# Minibinder edits against putative odorant binding protein 72

The binder covered a mostly helical surface of putative odorant binding protein 72 from the wasp Nasonia vitripennis, where hydrophobic patches lay among charged side chains and short loops. The starting design was a 74-residue minibinder that met this surface with three helices and adjoining loops. All structures and outcomes here were computed, and none was tested experimentally.

Target: MLFFTVVLLFSSVCTATKEEEEFKSELAECKNLVGVTEDYVRDVFKSGLKGADEKFKCFIACLIQDSYKFNDGGVFDAERTIANDRGPAGLLRDYTNKALKACSNIKGYSECDAIFKVYKCMVENVEKLFNARNDRPSG

Starting binder: MESPQVPFEAIFLLKEMRKFRKSSSSSFKFAILLILDIVFNVDDDDDDDDDDDDDDEEEEKEAIELAKSIFSSS

Co-folded model of the target and the binder:
Amino acid sequence: MLFFTVVLLFSSVCTATKEEEEFKSELAECKNLVGVTEDYVRDVFKSGLKGADEKFKCFIACLIQDSYKFNDGGVFDAERTIANDRGPAGLLRDYTNKALKACSNIKGYSECDAIFKVYKCMVENVEKLFNARNDRPSG
Amino acid sequence: MESPQVPFEAIFLLKEMRKFRKSSSSSFKFAILLILDIVFNVDDDDDDDDDDDDDDEEEEKEAIELAKSIFSSS
Repeated sequence: MLFFTVVLLFSSVCTATKEEEEFKSELAECKNLVGVTEDYVRDVFKSGLKGADEKFKCFIACLIQDSYKFNDGGVFDAERTIANDRGPAGLLRDYTNKALKACSNIKGYSECDAIFKVYKCMVENVEKLFNARNDRPSG
Repeated sequence: MESPQVPFEAIFLLKEMRKFRKSSSSSFKFAILLILDIVFNVDDDDDDDDDDDDDDEEEEKEAIELAKSIFSSS
């Protein structure tokens, strides 16, 4: 439990972790399978996800569907998703677990839509947790 | 008036997700997607940072480089 990790400023300046490399490979596969380009994906993120159409939703689904669990009725199962997440204890896992619980029972008109709705719900809830912890000022 | 660079949240996410040893974790995948979301929202409009380097922002550069690296074809 106790750890003495010092923040090392010398880190992978040009080196991704193995897990990041695996995600990069999945992203390339999903980009090809769904038929999206880097520019398209970037444009959707820049729009605040307002430009997301079914193609973008399916791109996100392709990336995360193996980690995000749905029940037989197509409803998001936050408890199975949390149980499947074998990451180390810590703030990220705490934040994402809280967000997952707040985003339970989401359903969409398709698998891609359902997963995209879960993603948006997660973003909103994690941002609330960041704002609550940081007491960020508004201008 | 100042335009903040990459928010602290992306740096936090980067550091935390690197503690994971499974890329299939829902927390890991969410973190990396949220980093992309954040970095691309801060986008190139904002790159007139001639200030040089506050050098203590190495972690910020790392989050940007991660986002760029993930999208580049290799």

Each mutant was made from, and compared with, the baseline, meaning the best design up to that point.

Mutant 1. Proline in place of Arg18 and alanine in place of Lys19, in the binder's first helix, greatly weakened predicted binding. Arg18 had rested against target Thr17 and formed a salt bridge with target Glu20, while Lys19 only grazed target Pro88. The mutant could not be placed reliably on the target. Proline removes the charge and disrupts helices, so it was the likelier culprit, though the edits were not separated.

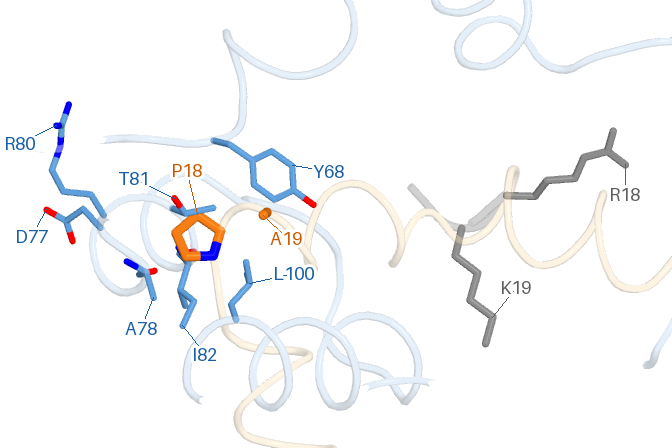
Proline in place of Arg18 and alanine in place of Lys19, overlaid on the earlier pose, with target Tyr68, Thr81 and Ile82, showing old side chains gray, new ones orange and target residues blue. The close-ups each come from a single predicted structure, whose polar contacts are dashed; the discussion ignores those that don't recur across predictions.

Mutant 2. When it came to leucine in place of Glu9, predicted binding got better, and this became the baseline. Both side chains lay against target Phe130, but leucine probably suited the aromatic ring better than a carboxylate had. Binder Phe8 also joined that patch as Leu13 left it.

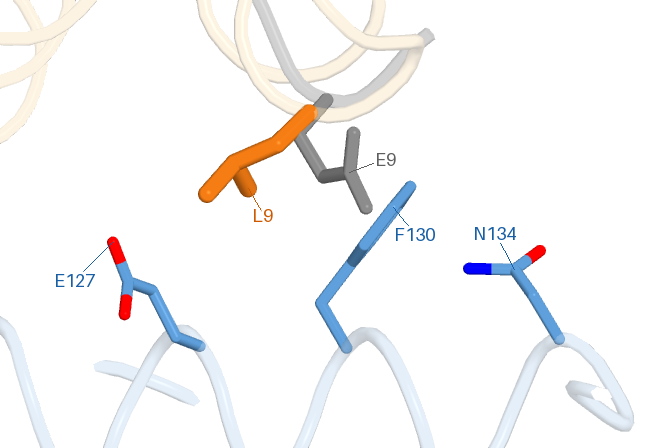
Leucine in place of Glu9, with target Glu127, Phe130 and Asn134.

Mutant 3. Leucine in place of Phe28 (second helix) with tyrosine in place of Leu66 (third helix) gave a loss in predicted affinity. Both original residues had packed against target Glu20. Leu28 kept only target Glu19, Tyr66 found no stable partner, and binder Met17 and Arg18 also let go of Glu20. The cluster around that glutamate appeared to have come apart.

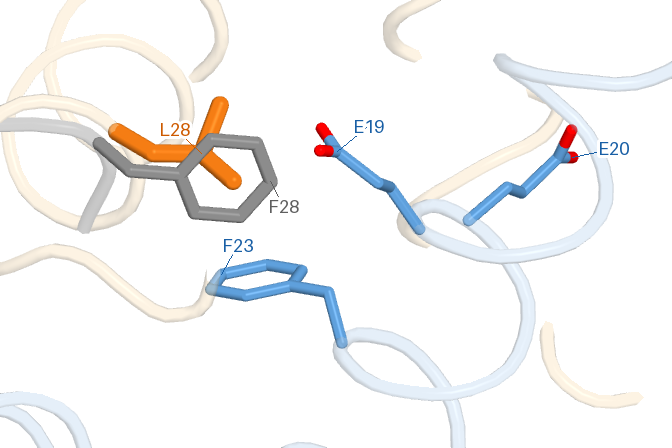
Leucine in place of Phe28, with target Glu19, Glu20 and Phe23.

Mutant 4. Relative to the baseline, glycine in place of Ser26 and valine in place of Phe28 made a poorer predicted binder. Ser26, early in the second helix, had hydrogen-bonded to target Tyr68 and Asp85, and glycine kept neither bond. Valine seemed too short to cover target Glu19 and Glu20 as the ring had.

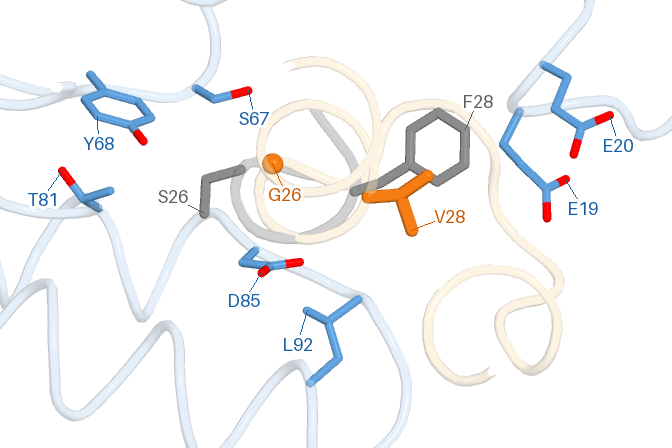
Glycine in place of Ser26 and valine in place of Phe28, with target Glu19, Glu20, Tyr68 and Asp85.

Mutant 5. Along the second helix, arginine in place of Ile32, glutamine in place of Asp37 and histidine in place of Asn41 weakened predicted binding. Arg32 gained a salt bridge to target Glu26, and Gln37 reached target Leu49. However, His41 kept only the Lys46 bond of asparagine's hydrogen bonds to the target's Phe45 and Lys46 backbone. Binder residues 17, 18 and 32 also lost target Glu20, which may have outweighed the gains.

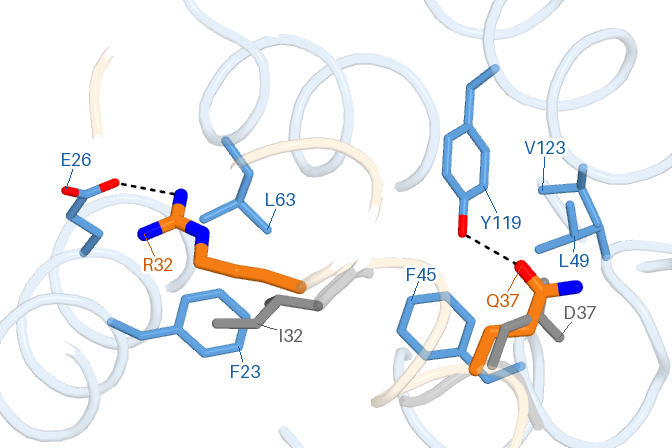
Glutamine in place of Asp37 and arginine in place of Ile32, with target Phe23, Glu26, Leu49 and Tyr119.

Mutant 6. With glutamine in place of Glu16, asparagine in place of Phe20 and histidine in place of Asn41, predicted binding got worse. Gln16 still touched target Leu92, and His41 again missed the target's Phe45 backbone. Phe20, in the loop after the first helix, had covered target Gly87, Pro88 and Leu92, whereas the small, polar asparagine reached only Pro88. Binder serines 24 to 26 also lost hydrogen bonds, suggesting a loosened loop.

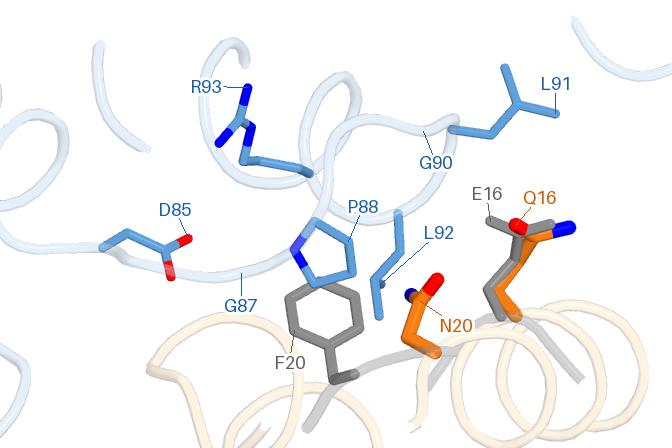
Asparagine in place of Phe20 and glutamine in place of Glu16, with target Gly87, Pro88 and Leu92.

Mutant 7. Glutamine in place of Ser24, tyrosine in place of Ser27 and valine in place of Leu34 led to a large loss in predicted affinity. Gln24 gave up a backbone hydrogen bond to target Ser67, and Val34 fell short of packing against target Val123. Tyr27 made broad contact from target Asp85 to Asn97, but binder Phe20 lost target Gly87 and Leu92. The new ring may have displaced it.

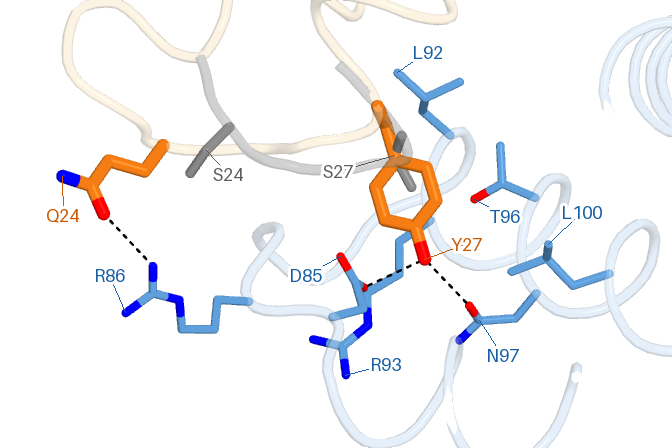
Tyrosine in place of Ser27 and glutamine in place of Ser24, with target Asp85, Leu92, Thr96 and Asn97.

Mutant 8. Against the baseline, histidine in place of Phe12, lysine in place of Ser23 and phenylalanine in place of Ile70 made a far poorer predicted binder. Phe12 had sat among target Leu91, Tyr95 and Phe130, Ser23 had hydrogen-bonded to target Glu22, and Ile70 had touched target Phe23. No dependable pose emerged. A polar ring in the hydrophobic site of Phe12 was one plausible cause.

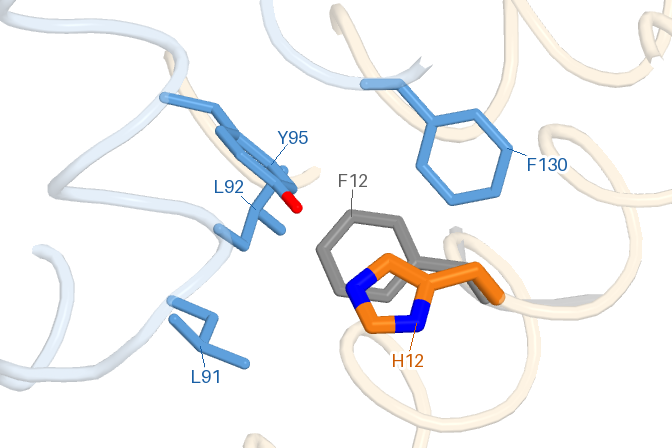
Histidine in place of Phe12, with target Leu91, Tyr95 and Phe130.

Mutant 9. Valine in place of Phe20, glutamine in place of Leu66 and asparagine in place of Ser74 were predicted to weaken binding. Like asparagine earlier, Val20 reached only target Pro88, suggesting that this site needed size as well as hydrophobicity. Gln66 kept little of leucine's contact with target Glu20. The terminal position 74 hardly engaged the target either way.

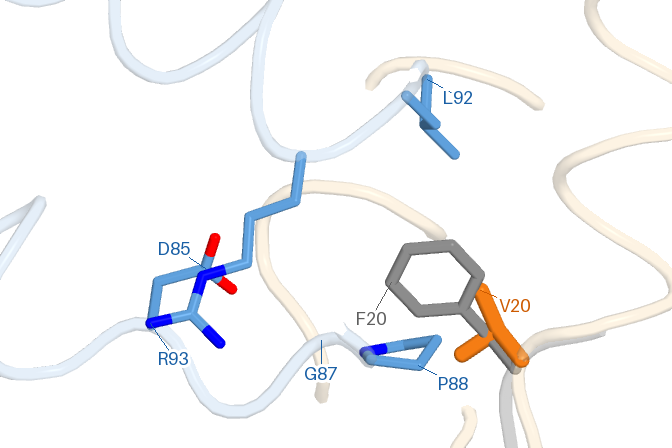
Valine in place of Phe20, with target Gly87, Pro88 and Leu92.

Mutant 10. As for leucine in place of Glu16, isoleucine in place of Met17 and glutamate in place of Lys19, predicted binding declined. Leu16 added target Leu91 to its Leu92 contact, but Ile17 only brushed target Glu20, where methionine had packed, and Glu19 made no lasting contact. Binder Ser23 and Ser24 lost hydrogen bonds, so the first-helix edits may have shifted the following loop.

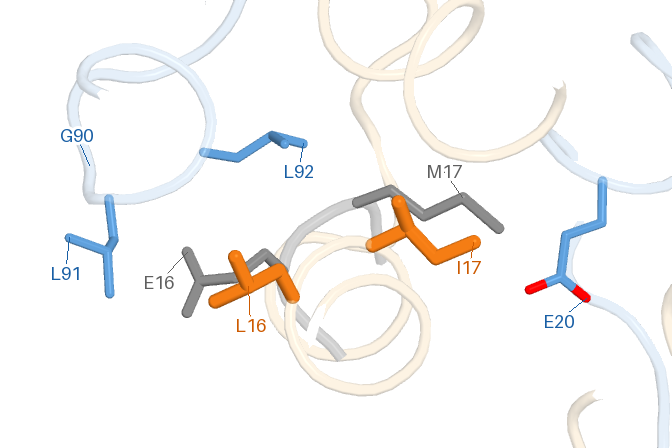
Leucine in place of Glu16 and isoleucine in place of Met17, with target Glu20, Leu91 and Leu92.

Mutant 11. Arginine in place of Glu16 with glutamate in place of Asp37 brought a drop in predicted affinity. Position 16 still met target Leu92, and position 37 still packed against target Phe45 and hydrogen-bonded to target Tyr119. These unchanged contacts did not explain the result.

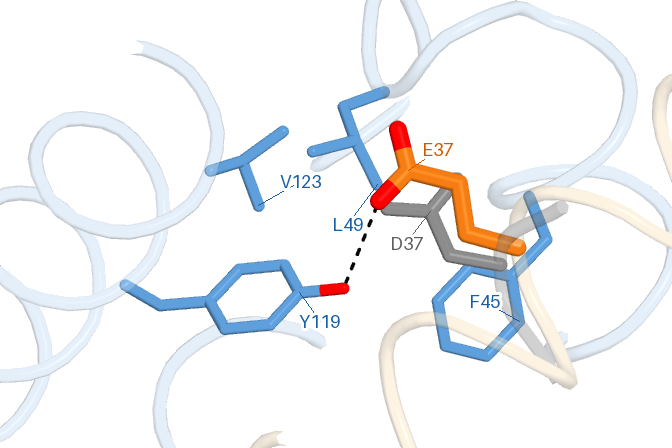
Glutamate in place of Asp37, with target Phe45, Leu49 and Tyr119.

Mutant 12. Compared with the baseline, arginine in place of Phe28, alanine in place of Lys29 and proline in place of Ala31 made a much poorer predicted binder, with no trustworthy pose. Phe28 had covered target Glu19 and Glu20, and Ala31 had touched target Leu92. Lys29 had formed a salt bridge with target Glu26 and a hydrogen bond to the target's Leu63 backbone. Alanine could make neither, and proline probably distorted this central helix.

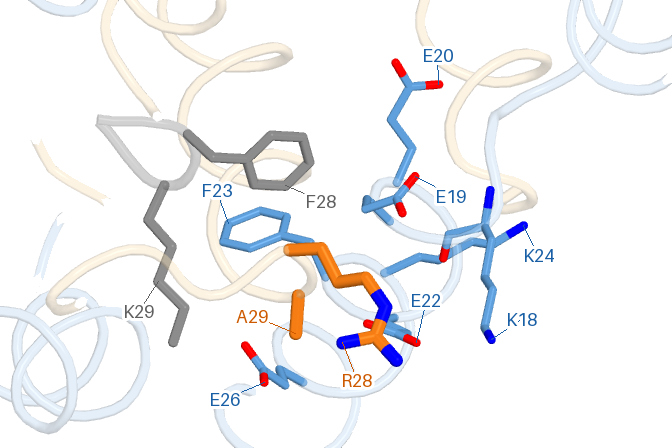
Alanine in place of Lys29 and arginine in place of Phe28, overlaid on the earlier pose, with target Glu19, Glu20, Phe23 and Glu26.

Mutant 13. Arginine in place of Ser27, phenylalanine in place of Leu34 and tyrosine in place of Ser72 strengthened predicted binding, and all were carried forward. Serine at 27 had bonded to target Asp85 and Thr96, and the longer arginine extended this polar network to target Arg93 and Asn97. Phe34 spanned target Val123 and Val126, where leucine had reached only Val123. Tyr72, just past the third helix, turned a glancing contact with target Glu38 into packing. Any of the three could have contributed.

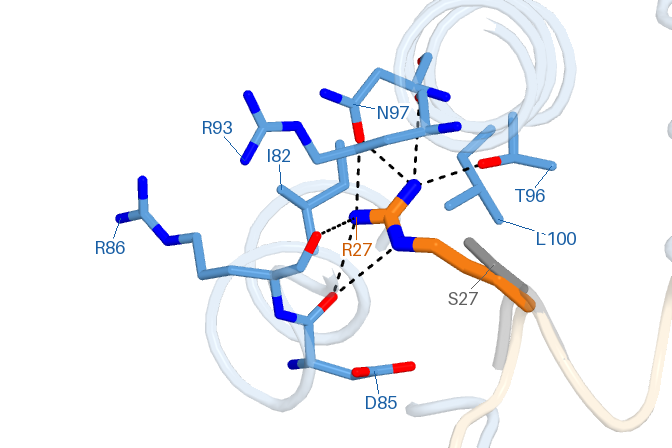
Arginine in place of Ser27, with target Asp85, Arg93, Thr96 and Asn97.

Mutant 14. When it came to asparagine in place of Phe20 and lysine in place of Ile70, predicted binding got far worse, and the complex could not be modelled with confidence. The edits removed the ring covering target Gly87, Pro88 and Leu92 and put a charge where isoleucine had packed against target Glu20, Phe23 and Lys24. Losing both hydrophobic anchors was probably too much.

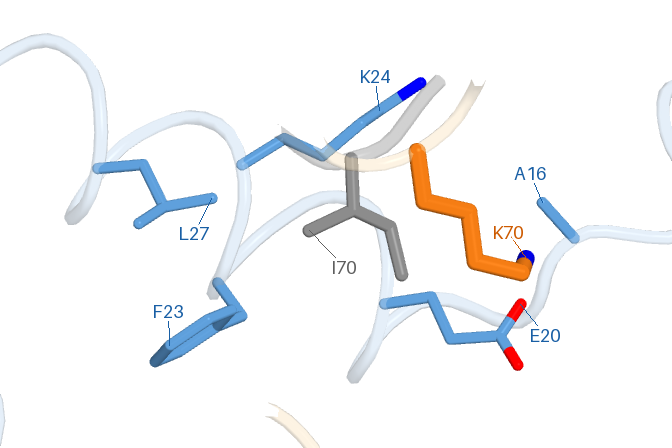
Lysine in place of Ile70, with target Glu20, Phe23 and Lys24.

Mutant 15. Tyrosine in place of Phe20 with glutamine in place of Asp37 gave a gain in predicted affinity and became the baseline. Tyr20 preserved the ring's contacts with target Gly87, Pro88 and Leu92. Gln37 kept target Phe45 and the hydrogen bond to Tyr119 and added Leu49, although binder Asn41 lost its bond to the target's Phe45 backbone. A neutral amide may have suited this hydrophobic patch better than a carboxylate. Still, Gln37 had also appeared in the weaker mutant 5, and its own share remained uncertain.

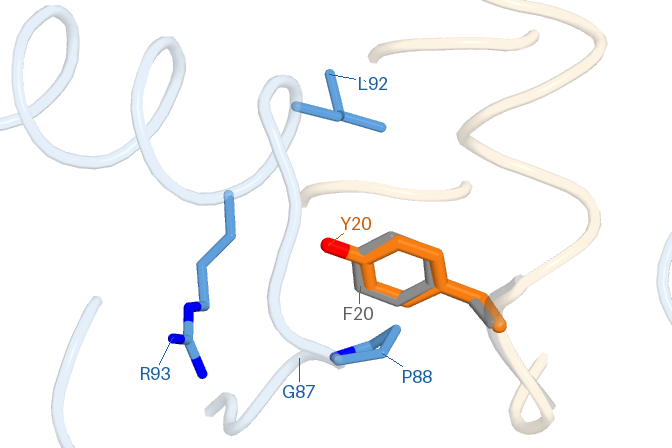
Tyrosine in place of Phe20, with target Gly87, Pro88 and Leu92.

Mutant 16. Relative to the baseline, valine in place of Phe28 and leucine in place of Ile70 made a poorer predicted binder. Val28 had no steady hold on the target, where the ring had covered Glu19 and Glu20. Leu70 kept target Glu20 but lost Phe23 and Lys24, and binder Phe71 slipped off target Leu27. Side-chain shape seemed to matter even between isomers.

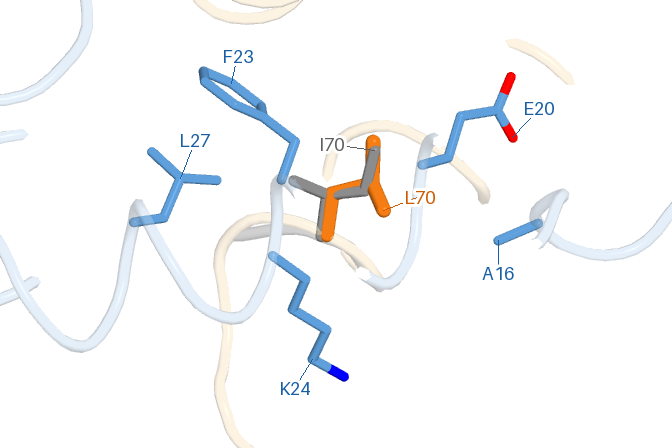
Leucine in place of Ile70, with target Glu20, Phe23, Lys24 and Leu27.

Mutant 17. Glycine in place of Ser26 and arginine in place of Ser69 left predicted binding about as it was, and neither was kept. Gly26 retained a backbone hydrogen bond to target Asp85 but lost the side-chain bond and the packing against target Ser67 and Tyr68. Arg69, in the third helix, added contact with target Ala16 and a salt bridge to target Glu21. The two effects may have cancelled.

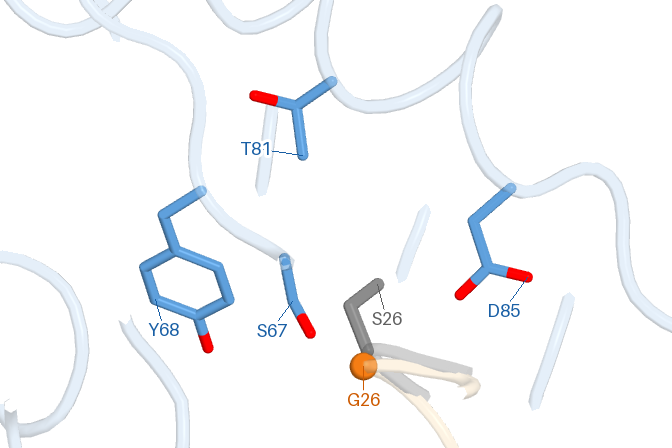
Glycine in place of Ser26, with target Ser67, Tyr68 and Asp85.

The best design was mutant 15, which carried Leu9, Tyr20, Arg27, Phe34, Gln37 and Tyr72. Its interface was modelled with confidence, and it was predicted to bind far better than the starting design.

Final binder: MESPQVPFLAIFLLKEMRKYRKSSSSRFKFAILFILQIVFNVDDDDDDDDDDDDDDEEEEKEAIELAKSIFYSS

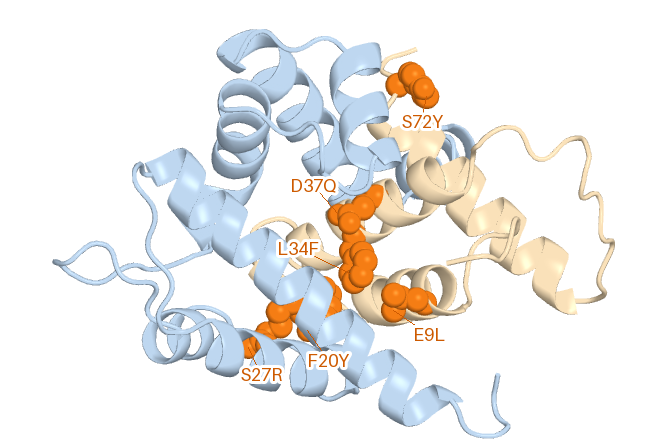
The final complex, with the target pale blue, the binder pale orange and the side chains that differ from the start as orange spheres.

The predictions favored hydrophobic side chains against the target's nonpolar patches. At target Phe130 these were binder Phe12 and Leu9, the latter being the only edit tested alone. Target Val123 and Val126 took binder Phe30 and Phe34, and the target's Gly87, Pro88 and Leu92 called for an aromatic ring at position 20. Around target Glu20 and Phe23, the better designs kept binder Met17, Phe28, Leu66 and Ile70.

The favored polar residues were Arg27 toward target Asp85, Thr96 and Asn97, Gln37 toward target Tyr119, and Arg18 and Lys29 paired with target Glu20 and Glu26. The predictions argued against proline within the binding helices, small side chains at binder positions 20, 28 and 34, and polar ones at 12 and 70, although each of these was seen only alongside other edits.